# Antibody replacements at the surface of a bS18 acetyltransferase

The starting design is an antibody Fv, a paired heavy and light variable domain, set against the [ribosomal protein bS18]-alanine N-acetyltransferase of an unclassified Lachnospiraceae bacterium. All structures and effects here come from computer prediction, and real binding may differ.

Target sequence: MSRTRKMTSEDLSQVVKLEKETFSQPWSEKGFEEALLREENCFIVIEDTEIYGYCGYYKVLDEAEVMNVCIRKDSRNRGLGRIMMEALIKEARDAKVSNMILEVRVSNASAIHLYEKLGFVSLGIRKDFYEMPREDAVIMQYLL

Starting design: VH: EVQLVESGGGLVQPGGSLRLSCAASGFTSLYPAYHWVRQAPGKGLEWVGWILDNLNIIDYADSVKGRFTISADTSKNTAYLQMNSLRAEDTAVYYCARPQIGLDYWGQGTLVTVSS VL: DIQMTQSPSSLSASVGDRVTITCRASQDVSSLLAWYQQKPGKAPKLLIYSASSLQSGVPSRFSGSGSGTDFTLTISSLQPEDFATYYCQQGLNSPLTFGQGTKVEIK

Residues are numbered sequentially along each chain, without an antibody numbering scheme.

The Fv sits across the target strand running from Val121 to Arg126. Heavy His35 and Trp50 hydrogen-bond to the backbone of target Leu123 and Ile125, while heavy Gln100 pairs backbone to backbone with target Ser122. To one side, heavy Tyr31 meets target Glu63 and Ile101. To the other, the light chain reaches the target helix bearing Ile112 and Glu116. Each variant is built on the running best and compared with it, beginning with this design.

## Heavy Q100N and light L96F

Do heavy Q100N and light L96F together make the association with the target less stable? Yes, it is predicted to become far less stable, and the pair is dropped.

Heavy Gln100, in CDR-H3, bonds to target Ser122 and rests on Gly124, while light Leu96, in CDR-L3, only grazes target Ile125. With the shorter asparagine and the bulkier phenylalanine, the Fv cannot be placed reliably. This variant alone cannot say which replacement is responsible.

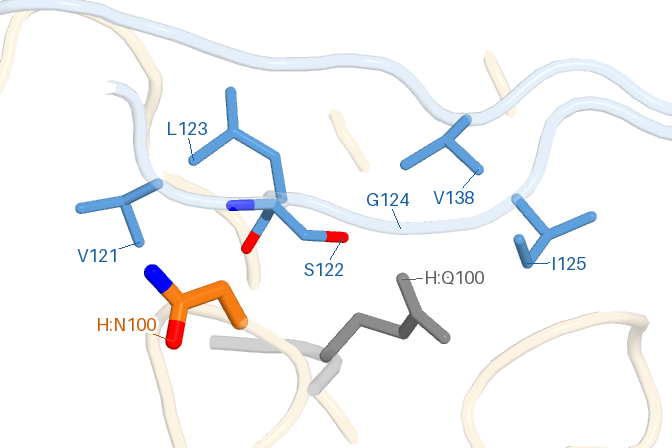
Heavy Q100N is laid onto the earlier pose near target Ser122, Leu123 and Gly124, with the old side chain gray, the new one orange and target residues blue. In every panel, a dashed line is a polar contact in that particular model; the text counts only contacts that most of the models share.

## Heavy Q100F

Does heavy Q100F improve complementarity at the interface? No, predicted binding worsens, and glutamine stays.

The backbone bond to target Ser122 and the contact with Gly124 both go, and phenylalanine merely brushes Ser122. A rigid ring may be hard to accommodate beside this strand.

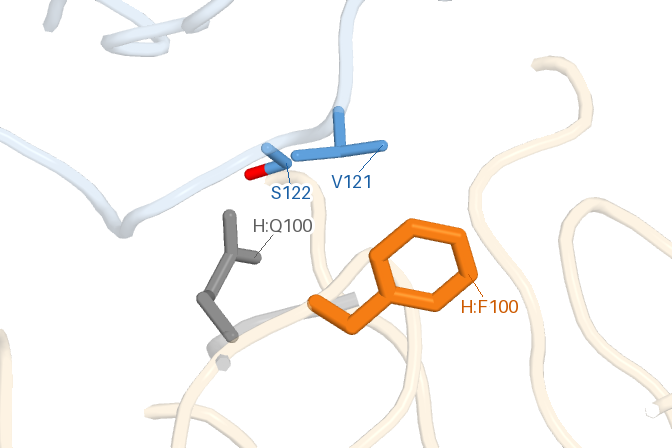
Heavy Q100F is shown with target Val121 and Ser122, the old binder laid onto the new pose.

## Heavy Q100S

Does the heavy Q100S variant enhance binding? No, computed binding is essentially unaltered, and serine is not adopted.

Serine also gives up the contacts with target Ser122 and Gly124, keeping only a faint touch on Val121. Those contacts therefore seem dispensable, which suggests that phenylalanine's cost comes from its bulk or its nonpolar character.

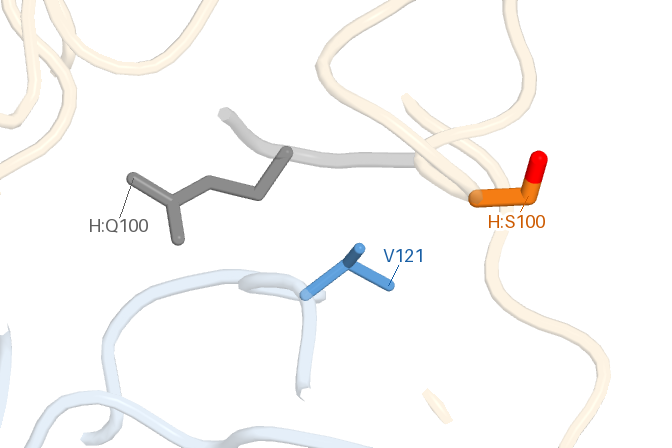
Heavy Q100S is shown with target Val121, the old binder laid onto the new pose.

## Light L96F

Does light L96F on its own make the association less stable? Yes, predicted stability falls sharply, and leucine stays.

Leucine's slight contact with target Ile125 gives way to a complex with no dependable arrangement. This CDR-L3 position usually lies where the heavy and light domains meet, so a ring could disturb the shape of the binding surface. The replacement is enough to account for the earlier double variant's result, leaving the effect of heavy Q100N unknown.

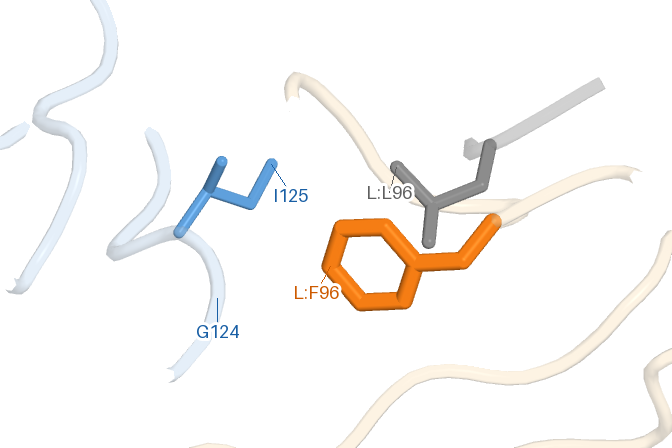
Light L96F is shown with target Gly124 and Ile125.

## Heavy Q100E

Does heavy Q100E improve the fit to the target? Yes, modelled binding improves, and this variant becomes the running best.

Glutamate is about the size of glutamine but carries a negative charge. It leaves target Ser122 and Gly124 and lies against Leu143, on another strand. No salt bridge appears, so the gain may reflect a different seating of the loop, though the contacts do not fully explain it.

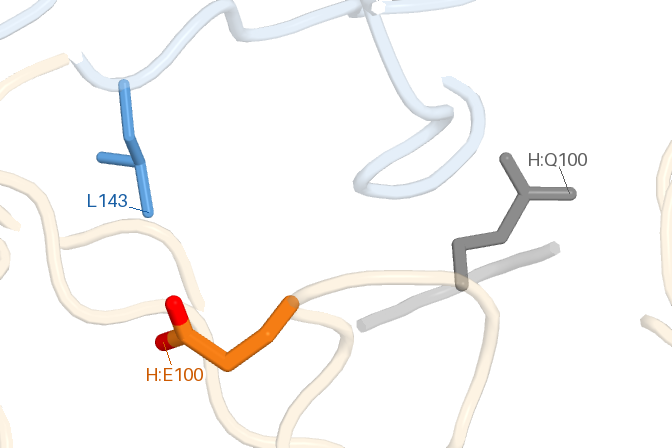
Heavy Q100E is shown with target Leu143, the old binder laid onto the new pose.

## Heavy L55G

Does the heavy L55G variant strengthen binding? No, binding is expected to stay about the same, and the running best keeps leucine.

In CDR-H2, heavy Leu55 only skims target Ile101 and Arg126, and glycine makes no lasting contact. The leucine side chain appears to contribute little.

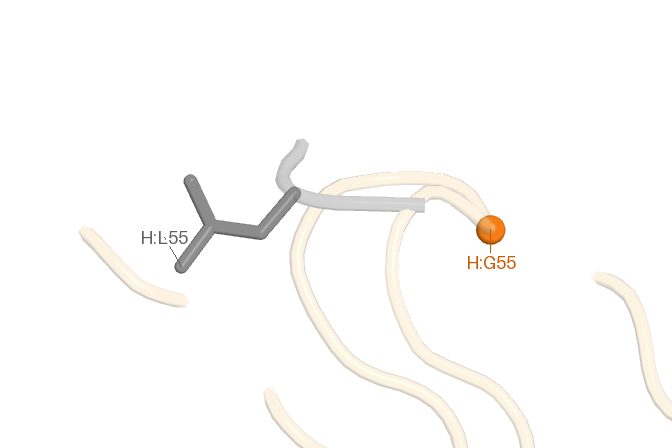
Heavy L55G is shown with the old binder laid onto the new pose and no target residue near enough to draw.

## Heavy P99Y and E100I

Do heavy P99Y and E100I destabilize the association? Yes, the predicted loss is large, and neither is kept.

These CDR-H3 neighbours, Pro99 and Glu100, lie against target Leu123 and Leu143 respectively. With tyrosine and isoleucine, no trustworthy pose emerges. A large ring beside a branched nonpolar side chain could reshape the loop, but their effects cannot be separated.

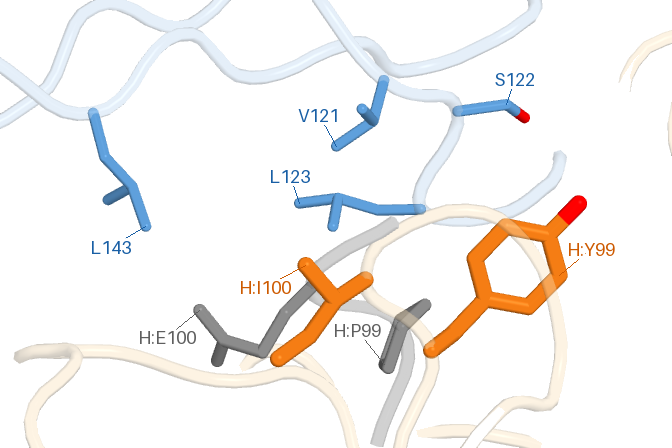
Heavy P99Y and E100I are shown with target Val121, Ser122, Leu123 and Leu143.

## Heavy Y31F

Does heavy Y31F improve complementarity? No, predicted binding is largely unchanged, and tyrosine remains.

Without the hydroxyl, this CDR-H1 ring still lies on target Glu63 and Ile101 and also meets Asn99. Elsewhere, heavy Trp50 loses touch with target Ile139. The hydroxyl seems unnecessary in this pose.

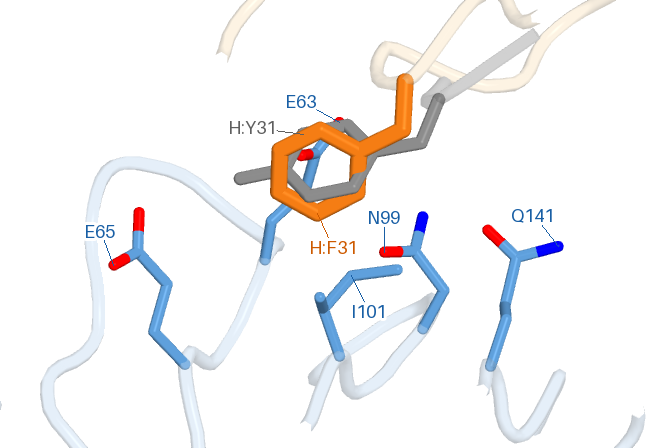
Heavy Y31F is shown with target Glu63, Asn99 and Ile101.

## Light S31R

Does the light S31R variant enhance binding? No, modelled binding is much the same, so serine is retained.

In the running best, light Ser31 of CDR-L1 just reaches target Glu116. Arginine lies against target His113 and hydrogen-bonds to it. The cost of immobilizing and partly dehydrating a long, charged side chain may cancel the benefit.

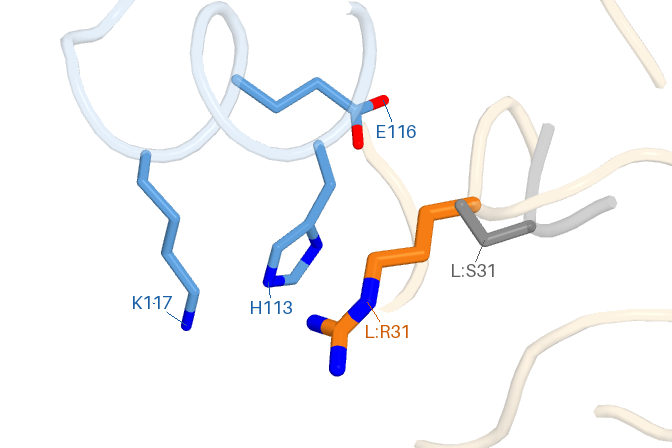
Light S31R is shown with target His113, Glu116 and Lys117.

## Heavy P99L

Does heavy P99L make the association less stable? No, computed stability is about the same, and proline stays.

Leucine rests on target Leu123 just as proline does. A modest nonpolar side chain apparently suffices here, without proline's constraint on the backbone.

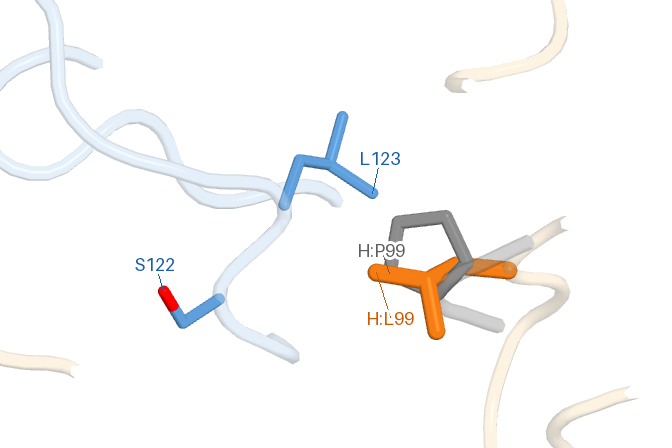
Heavy P99L is shown with target Ser122 and Leu123.

## Light S30L

Does light S30L make the interface more complementary? Yes, predicted binding improves, and the new running best carries it along with heavy Q100E.

Light Ser30, in CDR-L1, scarcely reaches target Ala109. Leucine settles against both Ala109 and Ile112, about a turn apart on the helix. Covering this nonpolar patch with a matching side chain is the likely source of the gain.

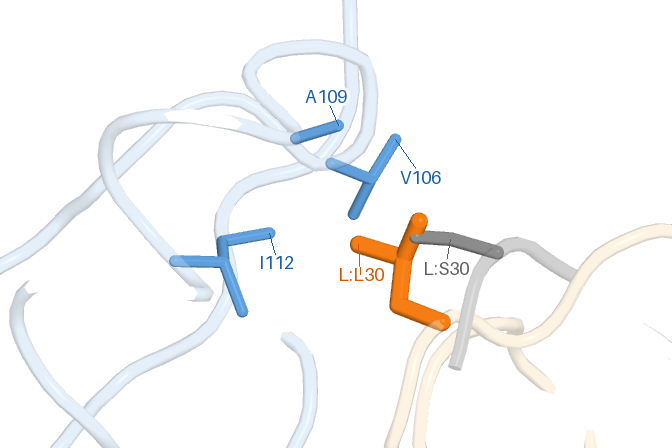
Light S30L is shown with target Val106, Ala109 and Ile112.

## Heavy L30D and light S50R

Does the variant with heavy L30D and light S50R enhance binding? No, it is predicted to reduce binding, and both are discarded.

Heavy Leu30, in CDR-H1, lies on target Leu61 and Glu63, and its backbone bonds to Glu63. Aspartate loses these contacts and puts a negative charge near target Asp62. In CDR-L2, light Arg50 presses against target Glu116, which serine only grazes, but forms no salt bridge. Light Tyr49 and Ser94 also lose target Val121 and Lys127, respectively. Charge repulsion is a plausible cause, although neither replacement is tested alone.

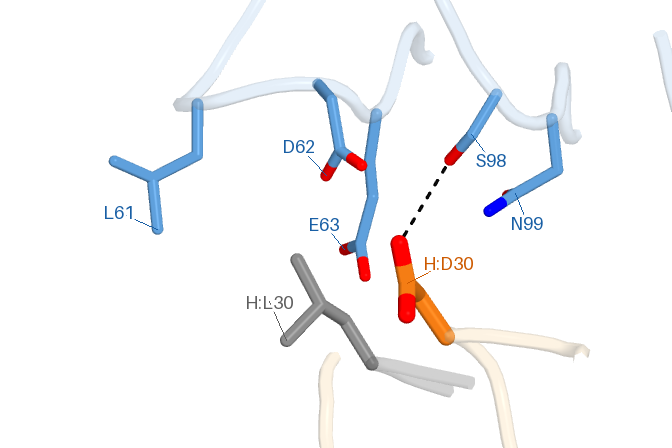
Heavy L30D is shown with target Leu61, Asp62 and Glu63.

## Light Y49W

Does light Y49W make the association less stable? Yes, it is less stable in the prediction, and tyrosine is kept.

This framework position rests on target Val121 with either ring, so the contacts do not explain the loss. The larger indole may fit less well among the neighbouring antibody loops.

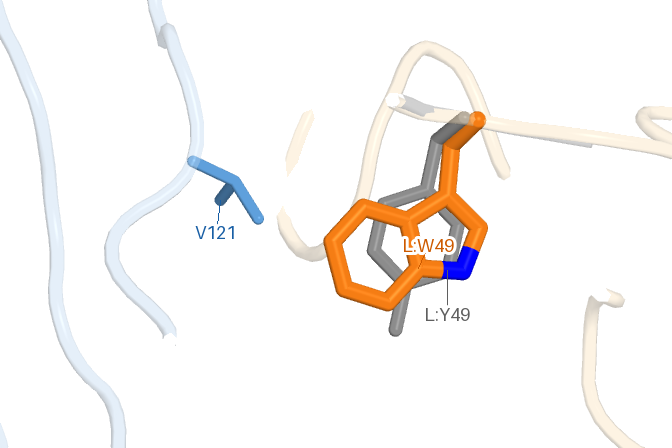
Light Y49W is shown with target Val121.

## Heavy I101Y and light G91F

Do heavy I101Y and light G91F improve complementarity? Yes, predicted binding improves greatly, and both join the running best.

In CDR-H3, heavy Ile101 contacts target Val121 and Leu143, whereas tyrosine keeps only Leu143. In CDR-L3, light Gly91 is in marginal contact with target Ser122 and Ile125, whereas phenylalanine lies against Ser122 and bonds to it through its own backbone.

Farther off, heavy Ser29 gains a hydrogen bond to target Glu63, and the backbone of heavy Leu55 gains one to target Arg126. Light Leu32 and Ser94 lose target Val138 and Lys127, respectively. The rings may fill spare room and reseat the Fv, but the credit belongs to the pair.

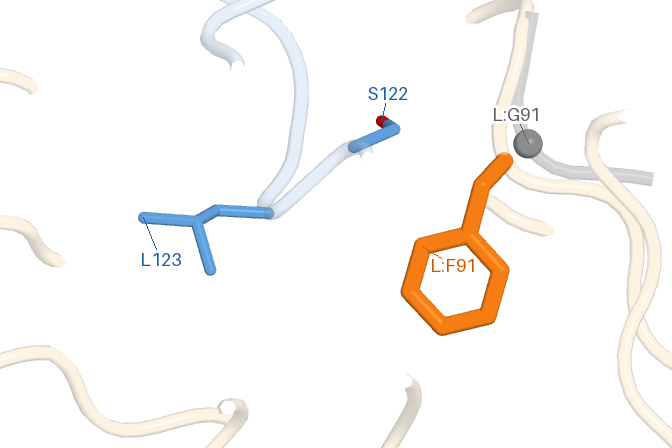
Light G91F is shown with target Ser122 and Leu123.

## Heavy Y31K

Does the heavy Y31K variant enhance binding? No, binding is expected to be about equal, and tyrosine stays.

Heavy Tyr31 lies on target Glu63 and Ile101, with its backbone bonded to Glu63. Lysine forms a salt bridge with Glu63 but gives up that backbone bond and Ile101. Heavy Ser29 also loses its bond to Glu63, heavy Leu30 its packing there, and heavy Leu55 its bond to target Arg126. The charge pairing seems only to offset these losses.

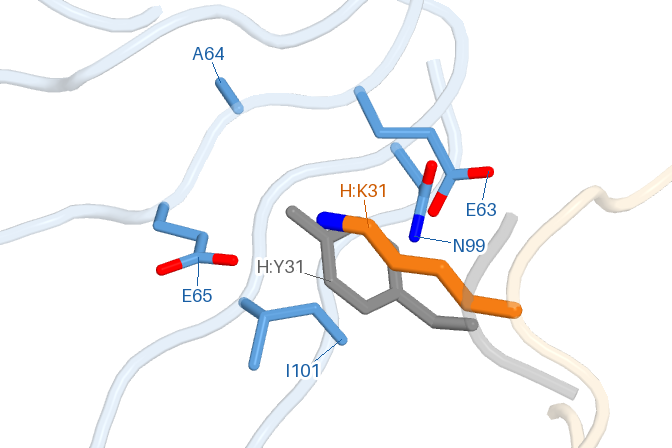
Heavy Y31K is shown with target Glu63, Glu65 and Ile101.

## Heavy S29D and light Y49D

Do heavy S29D and light Y49D make the association less stable? Yes, it is modelled as far less stable, and both are dropped.

Heavy Ser29, in CDR-H1, hydrogen-bonds to target Glu63, while aspartate holds no steady contact. Heavy Leu30 and Tyr31 lose their backbone bonds to Glu63, and Leu30 its packing there too, although heavy Asn54 picks up a bond to it. Light Asp49 hardly reaches target Val121, which tyrosine covers. Repulsion from Glu63 and lost nonpolar contact could both contribute.

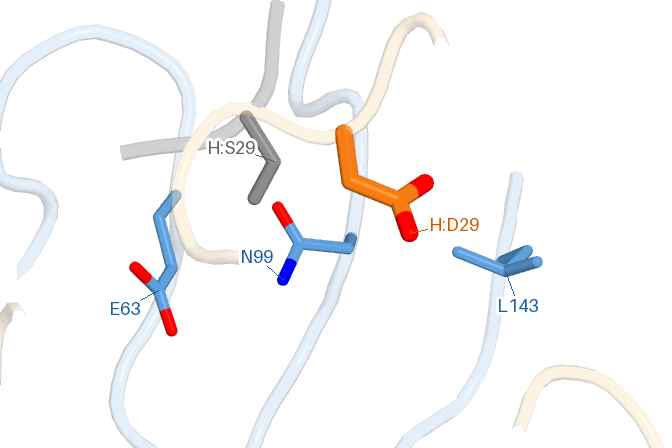
Heavy S29D is shown with target Glu63, Asn99 and Leu143.

## Heavy H35W and L52G

Do heavy H35W and L52G improve the fit at the interface? No, predicted binding becomes much worse, and the running best stands.

Heavy His35, in CDR-H1, bonds to the backbone of target Leu123, and heavy Leu52, in CDR-H2, lightly touches target Ile139. After both replacements, the Fv's placement is uncertain. Tryptophan may be too large to preserve the bond, and glycine may loosen its loop, but neither effect is isolated.

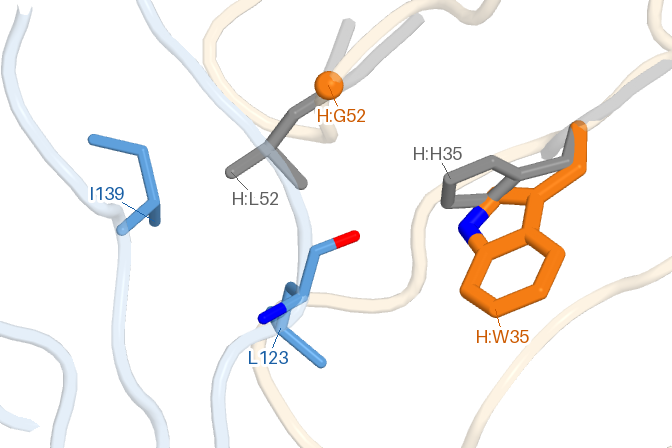
Heavy H35W and L52G are laid onto the earlier pose beside target Leu123 and Ile139.

## The resulting design

The best design overall carries heavy Q100E and I101Y with light S30L and G91F. It is predicted to bind far better than the starting design, and its interface is modelled with confidence.

Final design: VH: EVQLVESGGGLVQPGGSLRLSCAASGFTSLYPAYHWVRQAPGKGLEWVGWILDNLNIIDYADSVKGRFTISADTSKNTAYLQMNSLRAEDTAVYYCARPEYGLDYWGQGTLVTVSS VL: DIQMTQSPSSLSASVGDRVTITCRASQDVLSLLAWYQQKPGKAPKLLIYSASSLQSGVPSRFSGSGSGTDFTLTISSLQPEDFATYYCQQFLNSPLTFGQGTKVEIK

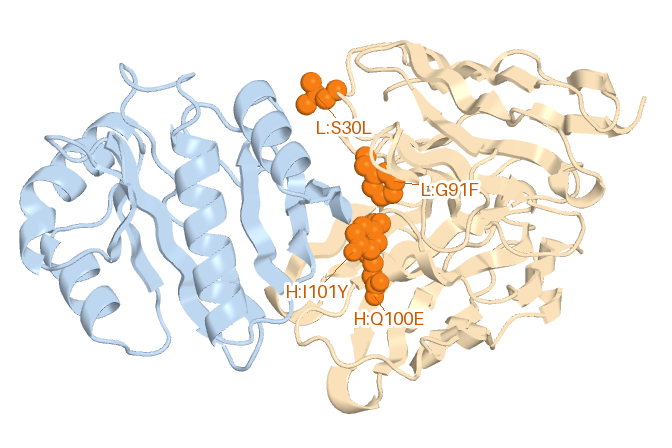
The whole final complex is shown with the target pale blue, the binder pale orange and the side chains that differ from the start as orange spheres.

## What does this target want from a binder?

The predictions favor a binder that grips the target strand from Val121 to Arg126 through both hydrogen bonds and close packing. Heavy His35 and Trp50 bond to its backbone, light Tyr49 covers target Val121, and proline or leucine at heavy 99 covers target Leu123. Aromatic residues at light 91 and heavy 101, facing target Ser122 and Leu143, are favored as a pair. At heavy 100, glutamate does better than glutamine or serine.

On the flanks, the predictions favor leucine at light 30 against target Ala109 and Ile112, and a CDR-H1 that offers hydrogen-bond donors and nonpolar contact around target Leu61 and Glu63. Heavy 31 accepts tyrosine, phenylalanine or lysine, while heavy 55 and light 31 appear tolerant of change.

They disfavor phenylalanine at light 96 or heavy 100, and tryptophan at light 49. On the weaker evidence of paired replacements, they also argue against acidic side chains near target Asp62 and Glu63, and against enlarging heavy His35 while trimming heavy Leu52.